Side-chain replacements in a nanobody designed against a DUF4158 protein

The target was a DUF4158 domain-containing protein from Gammaproteobacteria: MPIDFLTEEQKQNYGRYAAEPNEVQLSRYFILDENDLIFIAQRRGDQNRLGIALQLTSVRFLGAFLPDLALVPHNVQTFVATQLSISRTDILAEYAKREPTRWEHYAQIKKYGTVANSRW

The starting binder was a nanobody of 120 residues: EVQLVESGGGVVQPGGSLRLSCAASGFNSLLYIMYWYRQAAGIERELIASIFPGAARKYVDSVKGRFTISRDNSENTMYLQMNSLRAEDTGLYYCAASKILSPNPTIDYWGQGTLVTVSS

Backbone model:
Amino acid sequence: MPIDFLTEEQKQNYGRYAAEPNEVQLSRYFILDENDLIFIAQRRGDQNRLGIALQLTSVRFLGAFLPDLALVPHNVQTFVATQLSISRTDILAEYAKREPTRWEHYAQIKKYGTVANSRW
Amino acid sequence: EVQLVESGGGVVQPGGSLRLSCAASGFNSLLYIMYWYRQAAGIERELIASIFPGAARKYVDSVKGRFTISRDNSENTMYLQMNSLRAEDTGLYYCAASKILSPNPTIDYWGQGTLVTVSS
Repeated sequence: MPIDFLTEEQKQNYGRYAAEPNEVQLSRYFILDENDLIFIAQRRGDQNRLGIALQLTSVRFLGAFLPDLALVPHNVQTFVATQLSISRTDILAEYAKREPTRWEHYAQIKKYGTVANSRW
Repeated sequence: EVQLVESGGGVVQPGGSLRLSCAASGFNSLLYIMYWYRQAAGIERELIASIFPGAARKYVDSVKGRFTISRDNSENTMYLQMNSLRAEDTGLYYCAASKILSPNPTIDYWGQGTLVTVSS
């Protein structure tokens, strides 16, 4: 069956976080490289930068976009926000107020990402 | 046991270059923010550069464009390339590390320091 080729993390978490990612998972899926930072920096405002970064890394880990970033565990929010020099994760409430922004971010991530072994 | 060991300090003329190293052992530095601090005689230590997991870097204004922080993950070693050195760059240079998931910024580990002297 096609689903049998998912990574162990994707089988366990498919489409949602089942638990907080551990340190191995954080270092494997949630570190932002130079191209990621350039991509994220093209968004205006810290709420949009944090929002798209959480969607990008969540897609890498889960294989799917999240409908609500409140579903992202706090340790992930902190780990990603710190890499962007964003001290407040409560700004994600501002991201949630703009549904068209989220849909734009899904499209932008799809265009940006070439995903060899991850499924959306 | 956790250790941070600095090396590469020395005496240089103004306008010269030095490369400092900070070899880390006893922890996974990819889950830490790594720092360079410097301390001139009679002055408190000052943060001069930070390297985050992934590609993010920060510098104080006085060193921007002259100093470059980098990391070699295969050797668990951080570097500071110092170019266009000035007399005011003279001091003891320390590396430091803090765990990224702490809600309050604290330095978990300090190195012993390496001396940089810029004099004509």

Residues are numbered sequentially along each chain, not by an antibody scheme. All structures and binding outcomes here were computed, and experiments might show something different.

The site combined helices and loops. On the helices, binder L31 and I33 from CDR1, F52 from CDR2, and I100 and L101 from CDR3 gathered around target F79 and T82, with L101 also reaching target N75 and T78. Binder K99 formed a salt bridge with target E23. At a target loop, binder P53 rested on I31, while binder A55 made a backbone hydrogen bond with L32 and lay against D33 and E34. Each variant was built on the best design so far, called the working design.

With I100L in CDR3, the complex was predicted to form less readily. Isoleucine had rested on target F79 and T82, whereas leucine only grazed T78. Binder L31 gained target S27, but binder L101 lost target N75. The two isomers branch at different carbons, so shape probably mattered in this setting. The starting design was retained.

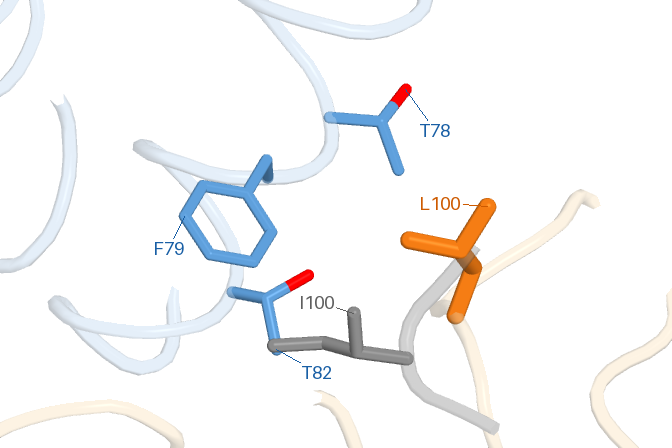
I100L is shown with the old side chain in gray, the new one in orange, and target T78, F79 and T82 in blue. In every panel, a dashed line is a polar contact in that particular model; the text counts only contacts that most of the models share.

The variant carrying P53W, A55N and K58S fell far short of the working design in predicted binding. It could not be placed reliably on the target, so its contacts were unknown. Larger residues at binder positions 53 and 55 may have crowded the target stretch from I31 to E34, while binder K58 had only brushed target S85.

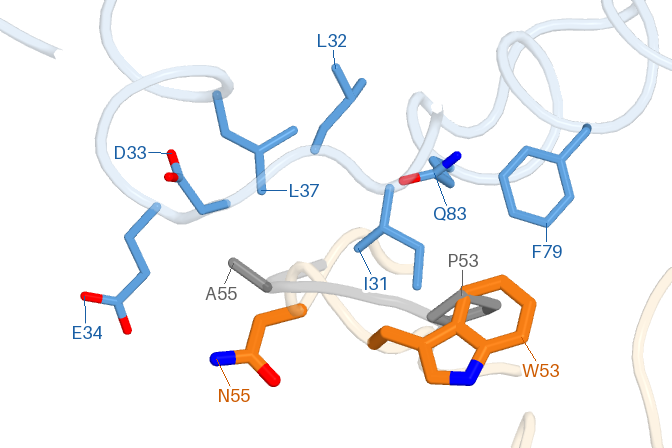
P53W and A55N are shown with target residues including I31, L32, D33 and E34.

Variant G54V, in CDR2, showed a large loss in computed affinity. Glycine had sat in light contact with target I31 and L32, and valine gave no dependable bound structure. Glycine takes little room and permits backbone angles that a branched residue resists, and either property could have mattered here.

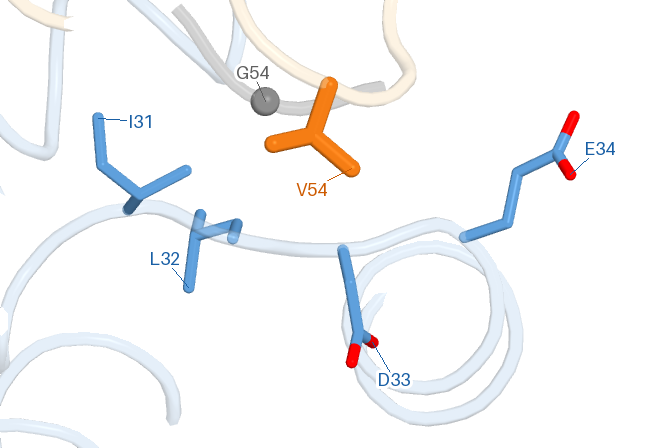
G54V is shown beside target I31, L32, D33 and E34.

What S102N did to predicted binding was strengthen it. Neither serine nor asparagine at this CDR3 position kept a consistent contact with the target, so the contacts did not explain the gain. N102 became part of the working design.

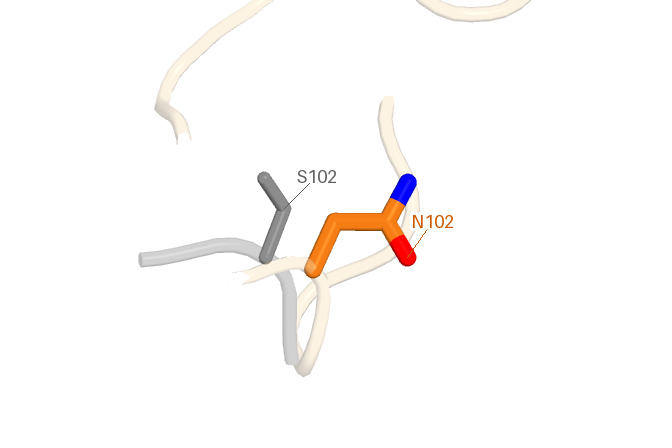
S102N is shown with no target residue near enough to draw.

Introduced into this new working design, I100L greatly loosened modelled binding. Isoleucine had again covered target F79 and T82, but this time the leucine variant had no trustworthy placement. N102 evidently did not help the binder accommodate the change in branching, and the replacement was dropped.

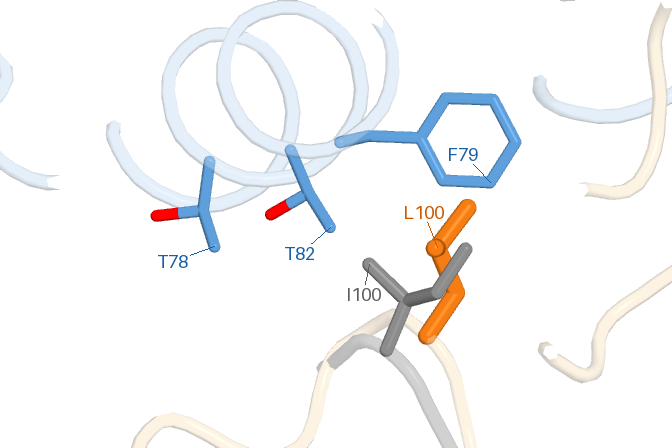
I100L is shown with target T78, F79 and T82.

Together, N28Y, P53M and L101Y strongly destabilized the predicted complex. Binder N28 had skimmed target S27, P53 had leaned on target I31 and F79, and L101 on target N75 and T78. All three side chains grew, which suggested crowding, but without a reliable structure the cause stayed uncertain.

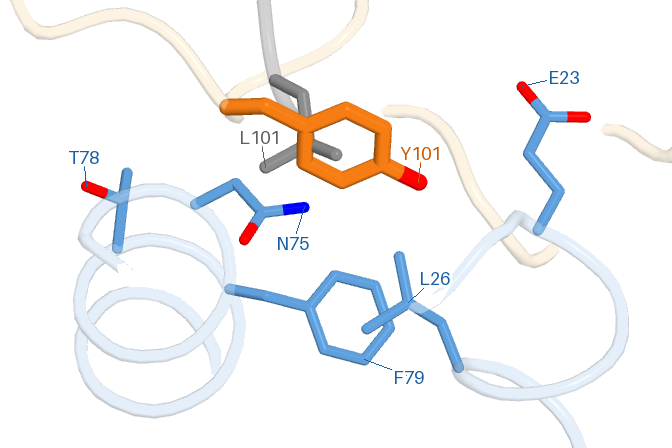
L101Y is shown with target E23, L26, N75, T78 and F79.

When the binder received F52L, A55G and I100L, the complex was predicted to form more readily, and all three were carried forward. L100 now lay against target F79, T82 and Q83 and made a backbone hydrogen bond to T82. Binder position 52 shifted from target T82 to Q83, while G55 gave up the hydrogen bond to target L32 and only grazed E34. Elsewhere, binder L31 gained target S27 and L101 gained target L26, while binder I33 eased off target T82, P53 left target F79, and K99 lost its salt bridge.

A replacement that had twice hurt on its own was thus part of an improvement. Smaller CDR2 residues may have let the binder settle in a way that suited L100, although no single replacement could take the credit.

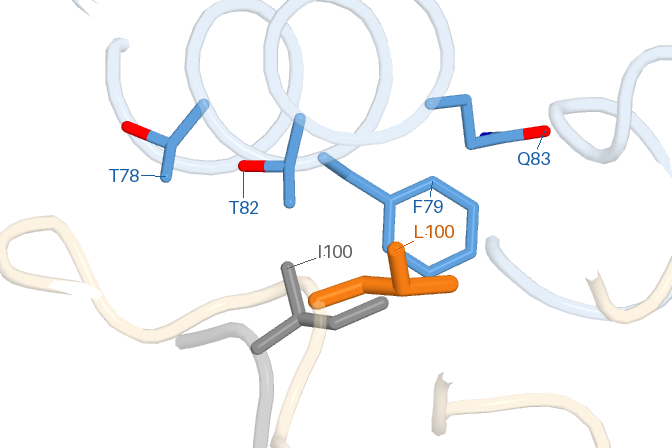
I100L is shown with target T78, F79, T82 and Q83.

The G54T, G55N and L100I variant underperformed the working design by a wide margin in computed binding. No credible complex emerged. It removed both glycines near target E34 and the leucine lying on target F79, T82 and Q83. Threonine branches as valine does, so the earlier G54V result made position 54 a plausible contributor.

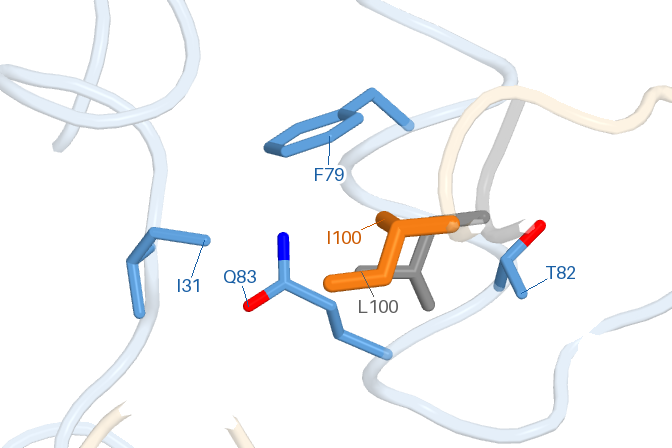
L100I is shown with target I31, F79, T82 and Q83.

The variant with L30V, A56H and L100Y showed a steep drop in predicted affinity. H56 gained a hydrogen bond to target E34 and packing against E34 and L37, and binder L31 reached target L26. However, the shorter V30 only skimmed target S27 and I31, where leucine had packed. Y100 lay on target T78 and F79, giving up T82, Q83 and the backbone hydrogen bond, and binder L101 lost target L26 and F79. The new contacts apparently could not pay for the disturbed leucine packing.

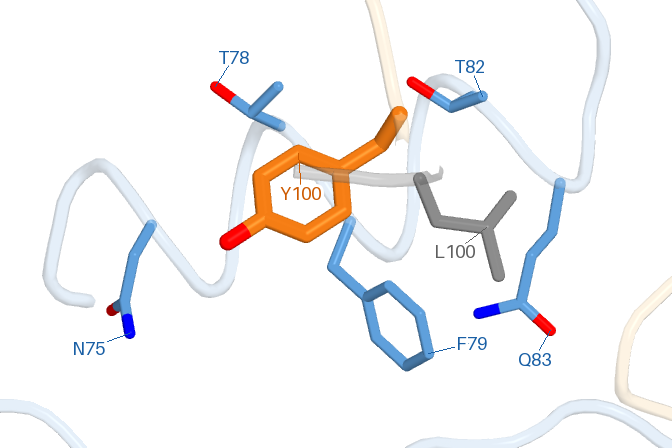
L100Y is shown with target N75, T78, F79, T82 and Q83.

What P105L did to modelled binding was leave it about as it was. Proline had made no lasting contact, while leucine reached target T82. An added contact was therefore not enough by itself, and the working design kept its proline.

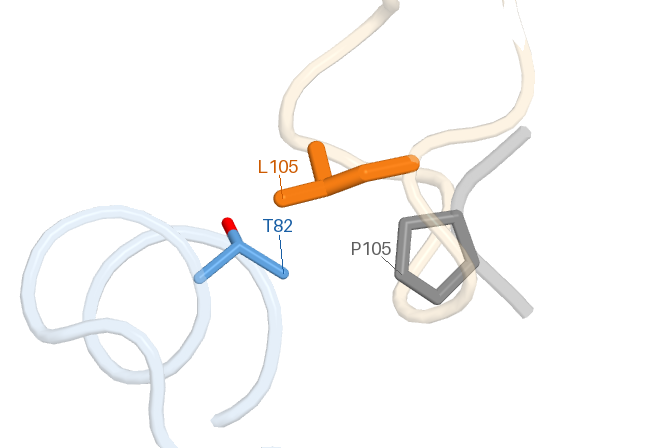
P105L is shown beside target T82.

Placed in CDR1 of the working design, S29T roughly preserved predicted binding. Neither residue engaged the target consistently, so the extra methyl group presumably had little to act on. It was not adopted.

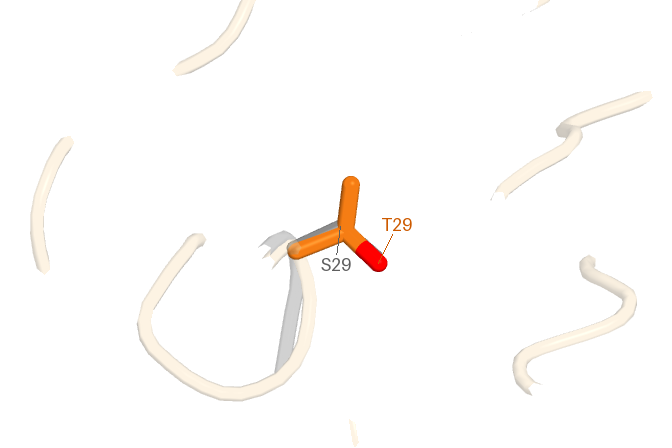
S29T is shown with no target residue within drawing range.

S98A, in CDR3, left the computed stability of the complex essentially unchanged. Neither serine nor alanine held a target contact, and the hydroxyl seemed dispensable. The working design stayed as it was.

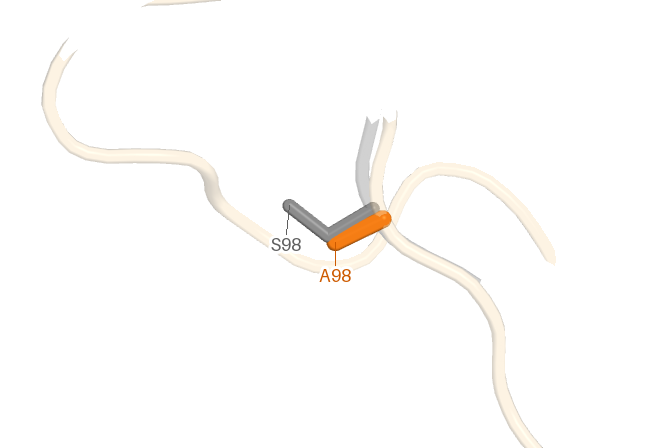
S98A is shown with no target residue close by.

With I33K, P103L and P105L, the complex was expected to form more readily, and this variant became the working design. Binder P103 had only brushed target T78, whereas L103 packed against T78, S87 and T89. L105 again met target T82, and K33 lost the faint touch that isoleucine had made there. Since P105L alone had been neutral, the wider reach of L103 was the likeliest explanation, although it was not tested separately.

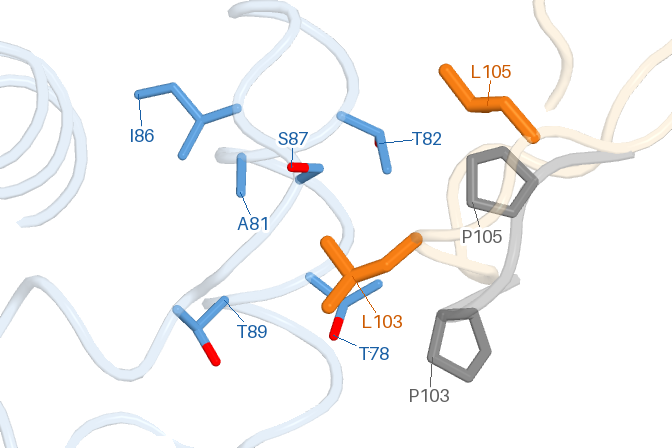
P103L and P105L are shown with target T78, A81, T82, I86, S87 and T89.

The L31Y, P53W and L103G variant trailed far behind the working design in predicted binding. Its position on the target was unresolved. Glycine removed the side chain that had reached target T78, S87 and T89. The aromatic rings may also have been too large where binder L31 had met target E23 and F79 and binder P53 had met target I31.

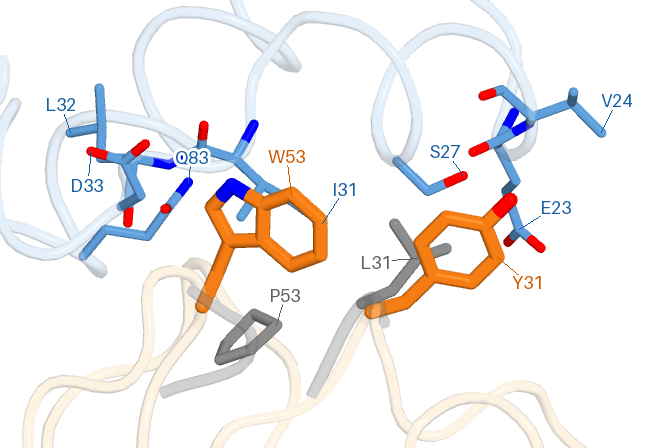
L31Y and P53W are laid onto the earlier design's pose, near target residues including E23, S27, I31 and Q83.

The variant combining G54A, R57W and L100F showed a large loss in modelled affinity. It too lacked a dependable placement. It added a methyl group beside the target's I31 to E34 stretch, removed the arginine that formed a salt bridge with target E34, and put a rigid ring where leucine had fitted target F79, T82 and Q83. These effects could not be separated.

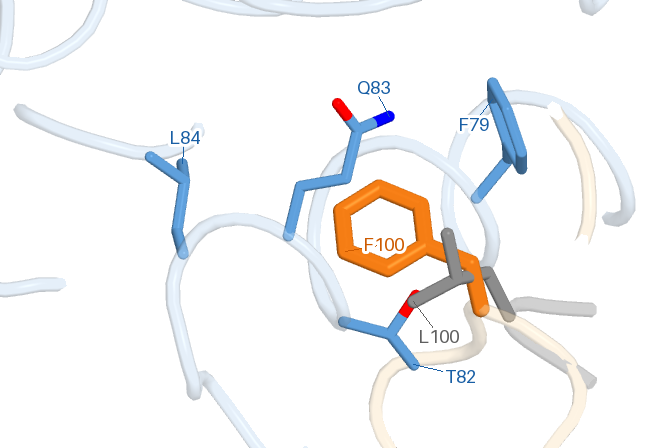
L100F is laid onto the earlier design's pose, with target F79, T82, Q83 and L84.

What G55S, N102I and L103H did to predicted binding was weaken it sharply. H103 merely grazed target S87, where leucine had packed against T78, S87 and T89, and binder L101 lost target N75. S55 and I102 made only glancing contacts. The more polar histidine may have been a poor substitute for leucine, though the other replacements could have contributed.

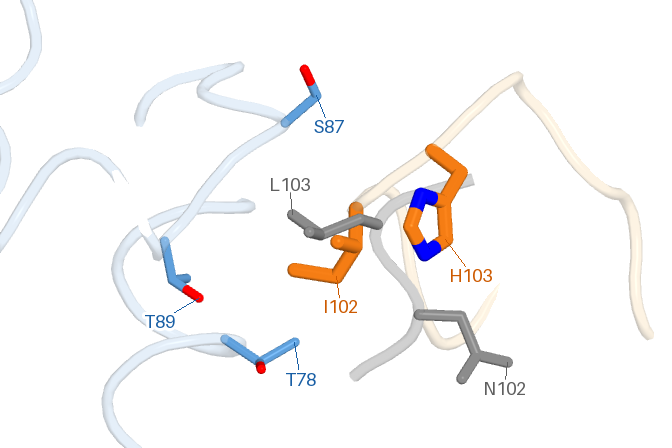
L103H and N102I are shown with target T78, S87 and T89, with the old binder laid onto the new pose.

Built into the working design, G54H greatly loosened computed binding. Histidine packed against target I31 and D33, where glycine had lightly touched I31 through E34, so contacts alone did not explain the loss. As with valine, a side chain here may have strained the CDR2 loop or hindered its approach.

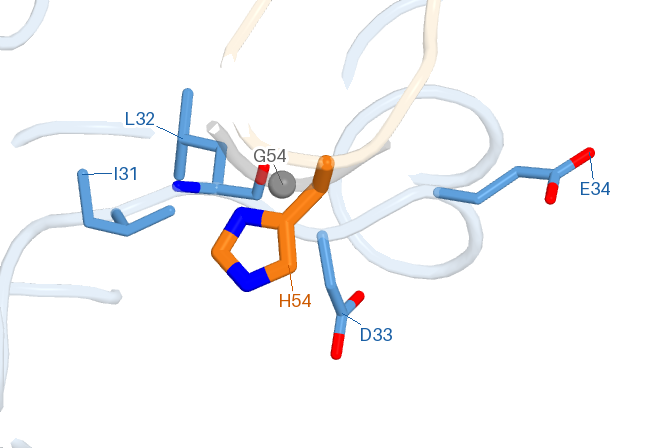
G54H is shown beside target I31, L32, D33 and E34.

R57A, N102D and N104D together left the predicted complex about as stable as before. A57 lost the salt bridge to target E34, D102 brushed target T78 and T82 as asparagine had, and position 104 still held no steady contact. The salt bridge may have been worth little, as is common when water competes for the charges, or the aspartates may have offset its loss. The variant was not kept.

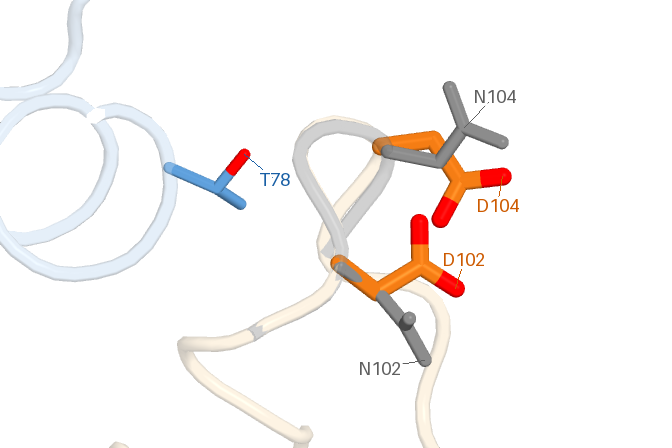
N102D and N104D are shown with target T78.

When the binder received G54D, L101W and L105F, the complex was predicted to form far less readily. No reliable bound arrangement was found. Aspartate replaced glycine near the acidic target residues D33 and E34, possibly adding repulsion to crowding. Bulky rings also replaced binder L101, which had fitted target L26, N75 and F79, and L105, which had rested on target T82.

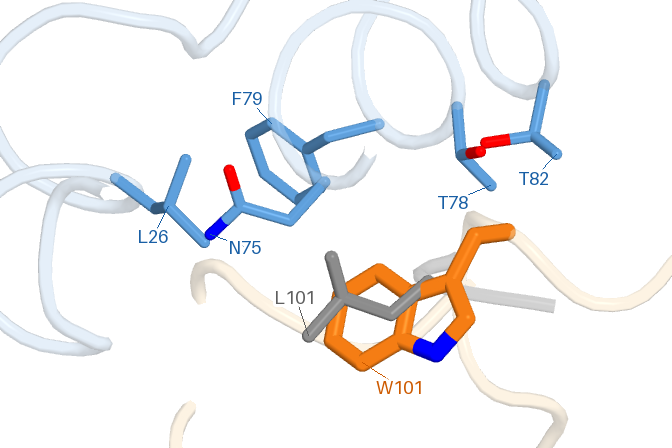
L101W is laid onto the earlier design's pose, with target L26, N75, T78, F79 and T82.

The best design overall carried I33K, F52L, A55G, I100L, S102N, P103L and P105L. It was predicted to bind far better than the start, and its interface was modelled with confidence.

Its sequence was: EVQLVESGGGVVQPGGSLRLSCAASGFNSLLYKMYWYRQAAGIERELIASILPGGARKYVDSVKGRFTISRDNSENTMYLQMNSLRAEDTGLYYCAASKLLNLNLTIDYWGQGTLVTVSS

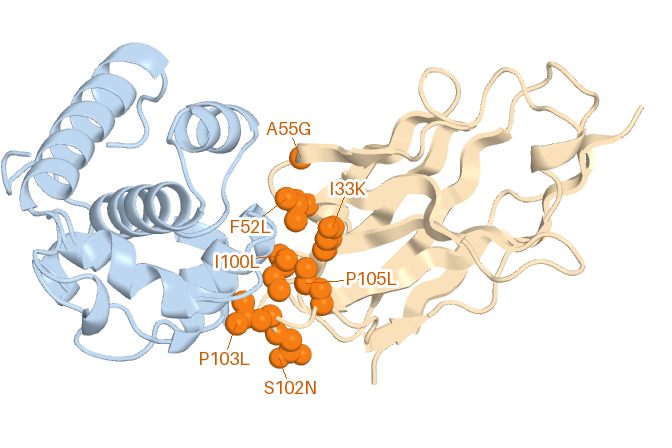
The final complex is shown with the target in pale blue, the binder in pale orange, and side chains that differ from the start as orange spheres.

For this target, the predictions favored a binding surface rich in leucine. In CDR3, L100 covered target F79, T82 and Q83, L101 met target L26, N75 and F79, L103 reached target T78, S87 and T89, and L105 added a contact with target T82 that was neutral alone. Around them, binder L30 lay on target S27 and I31, binder L31 on target E23 and F79, and binder L52 on target Q83. Leucine at position 100 was favored only once L52 and G55 accompanied it.

Facing the target's I31 to E34 stretch, the predictions favored a compact CDR2 with P53, G54 and G55. The evidence was firmest for G54, since every variant that changed it fared far worse, including two single replacements. The salt bridge from binder R57 appeared less important. The predictions argued against any side chain at position 54 and, less firmly because those replacements came in groups, against aromatic residues at binder positions 31, 53, 100 and 101 or the loss of leucine at 103.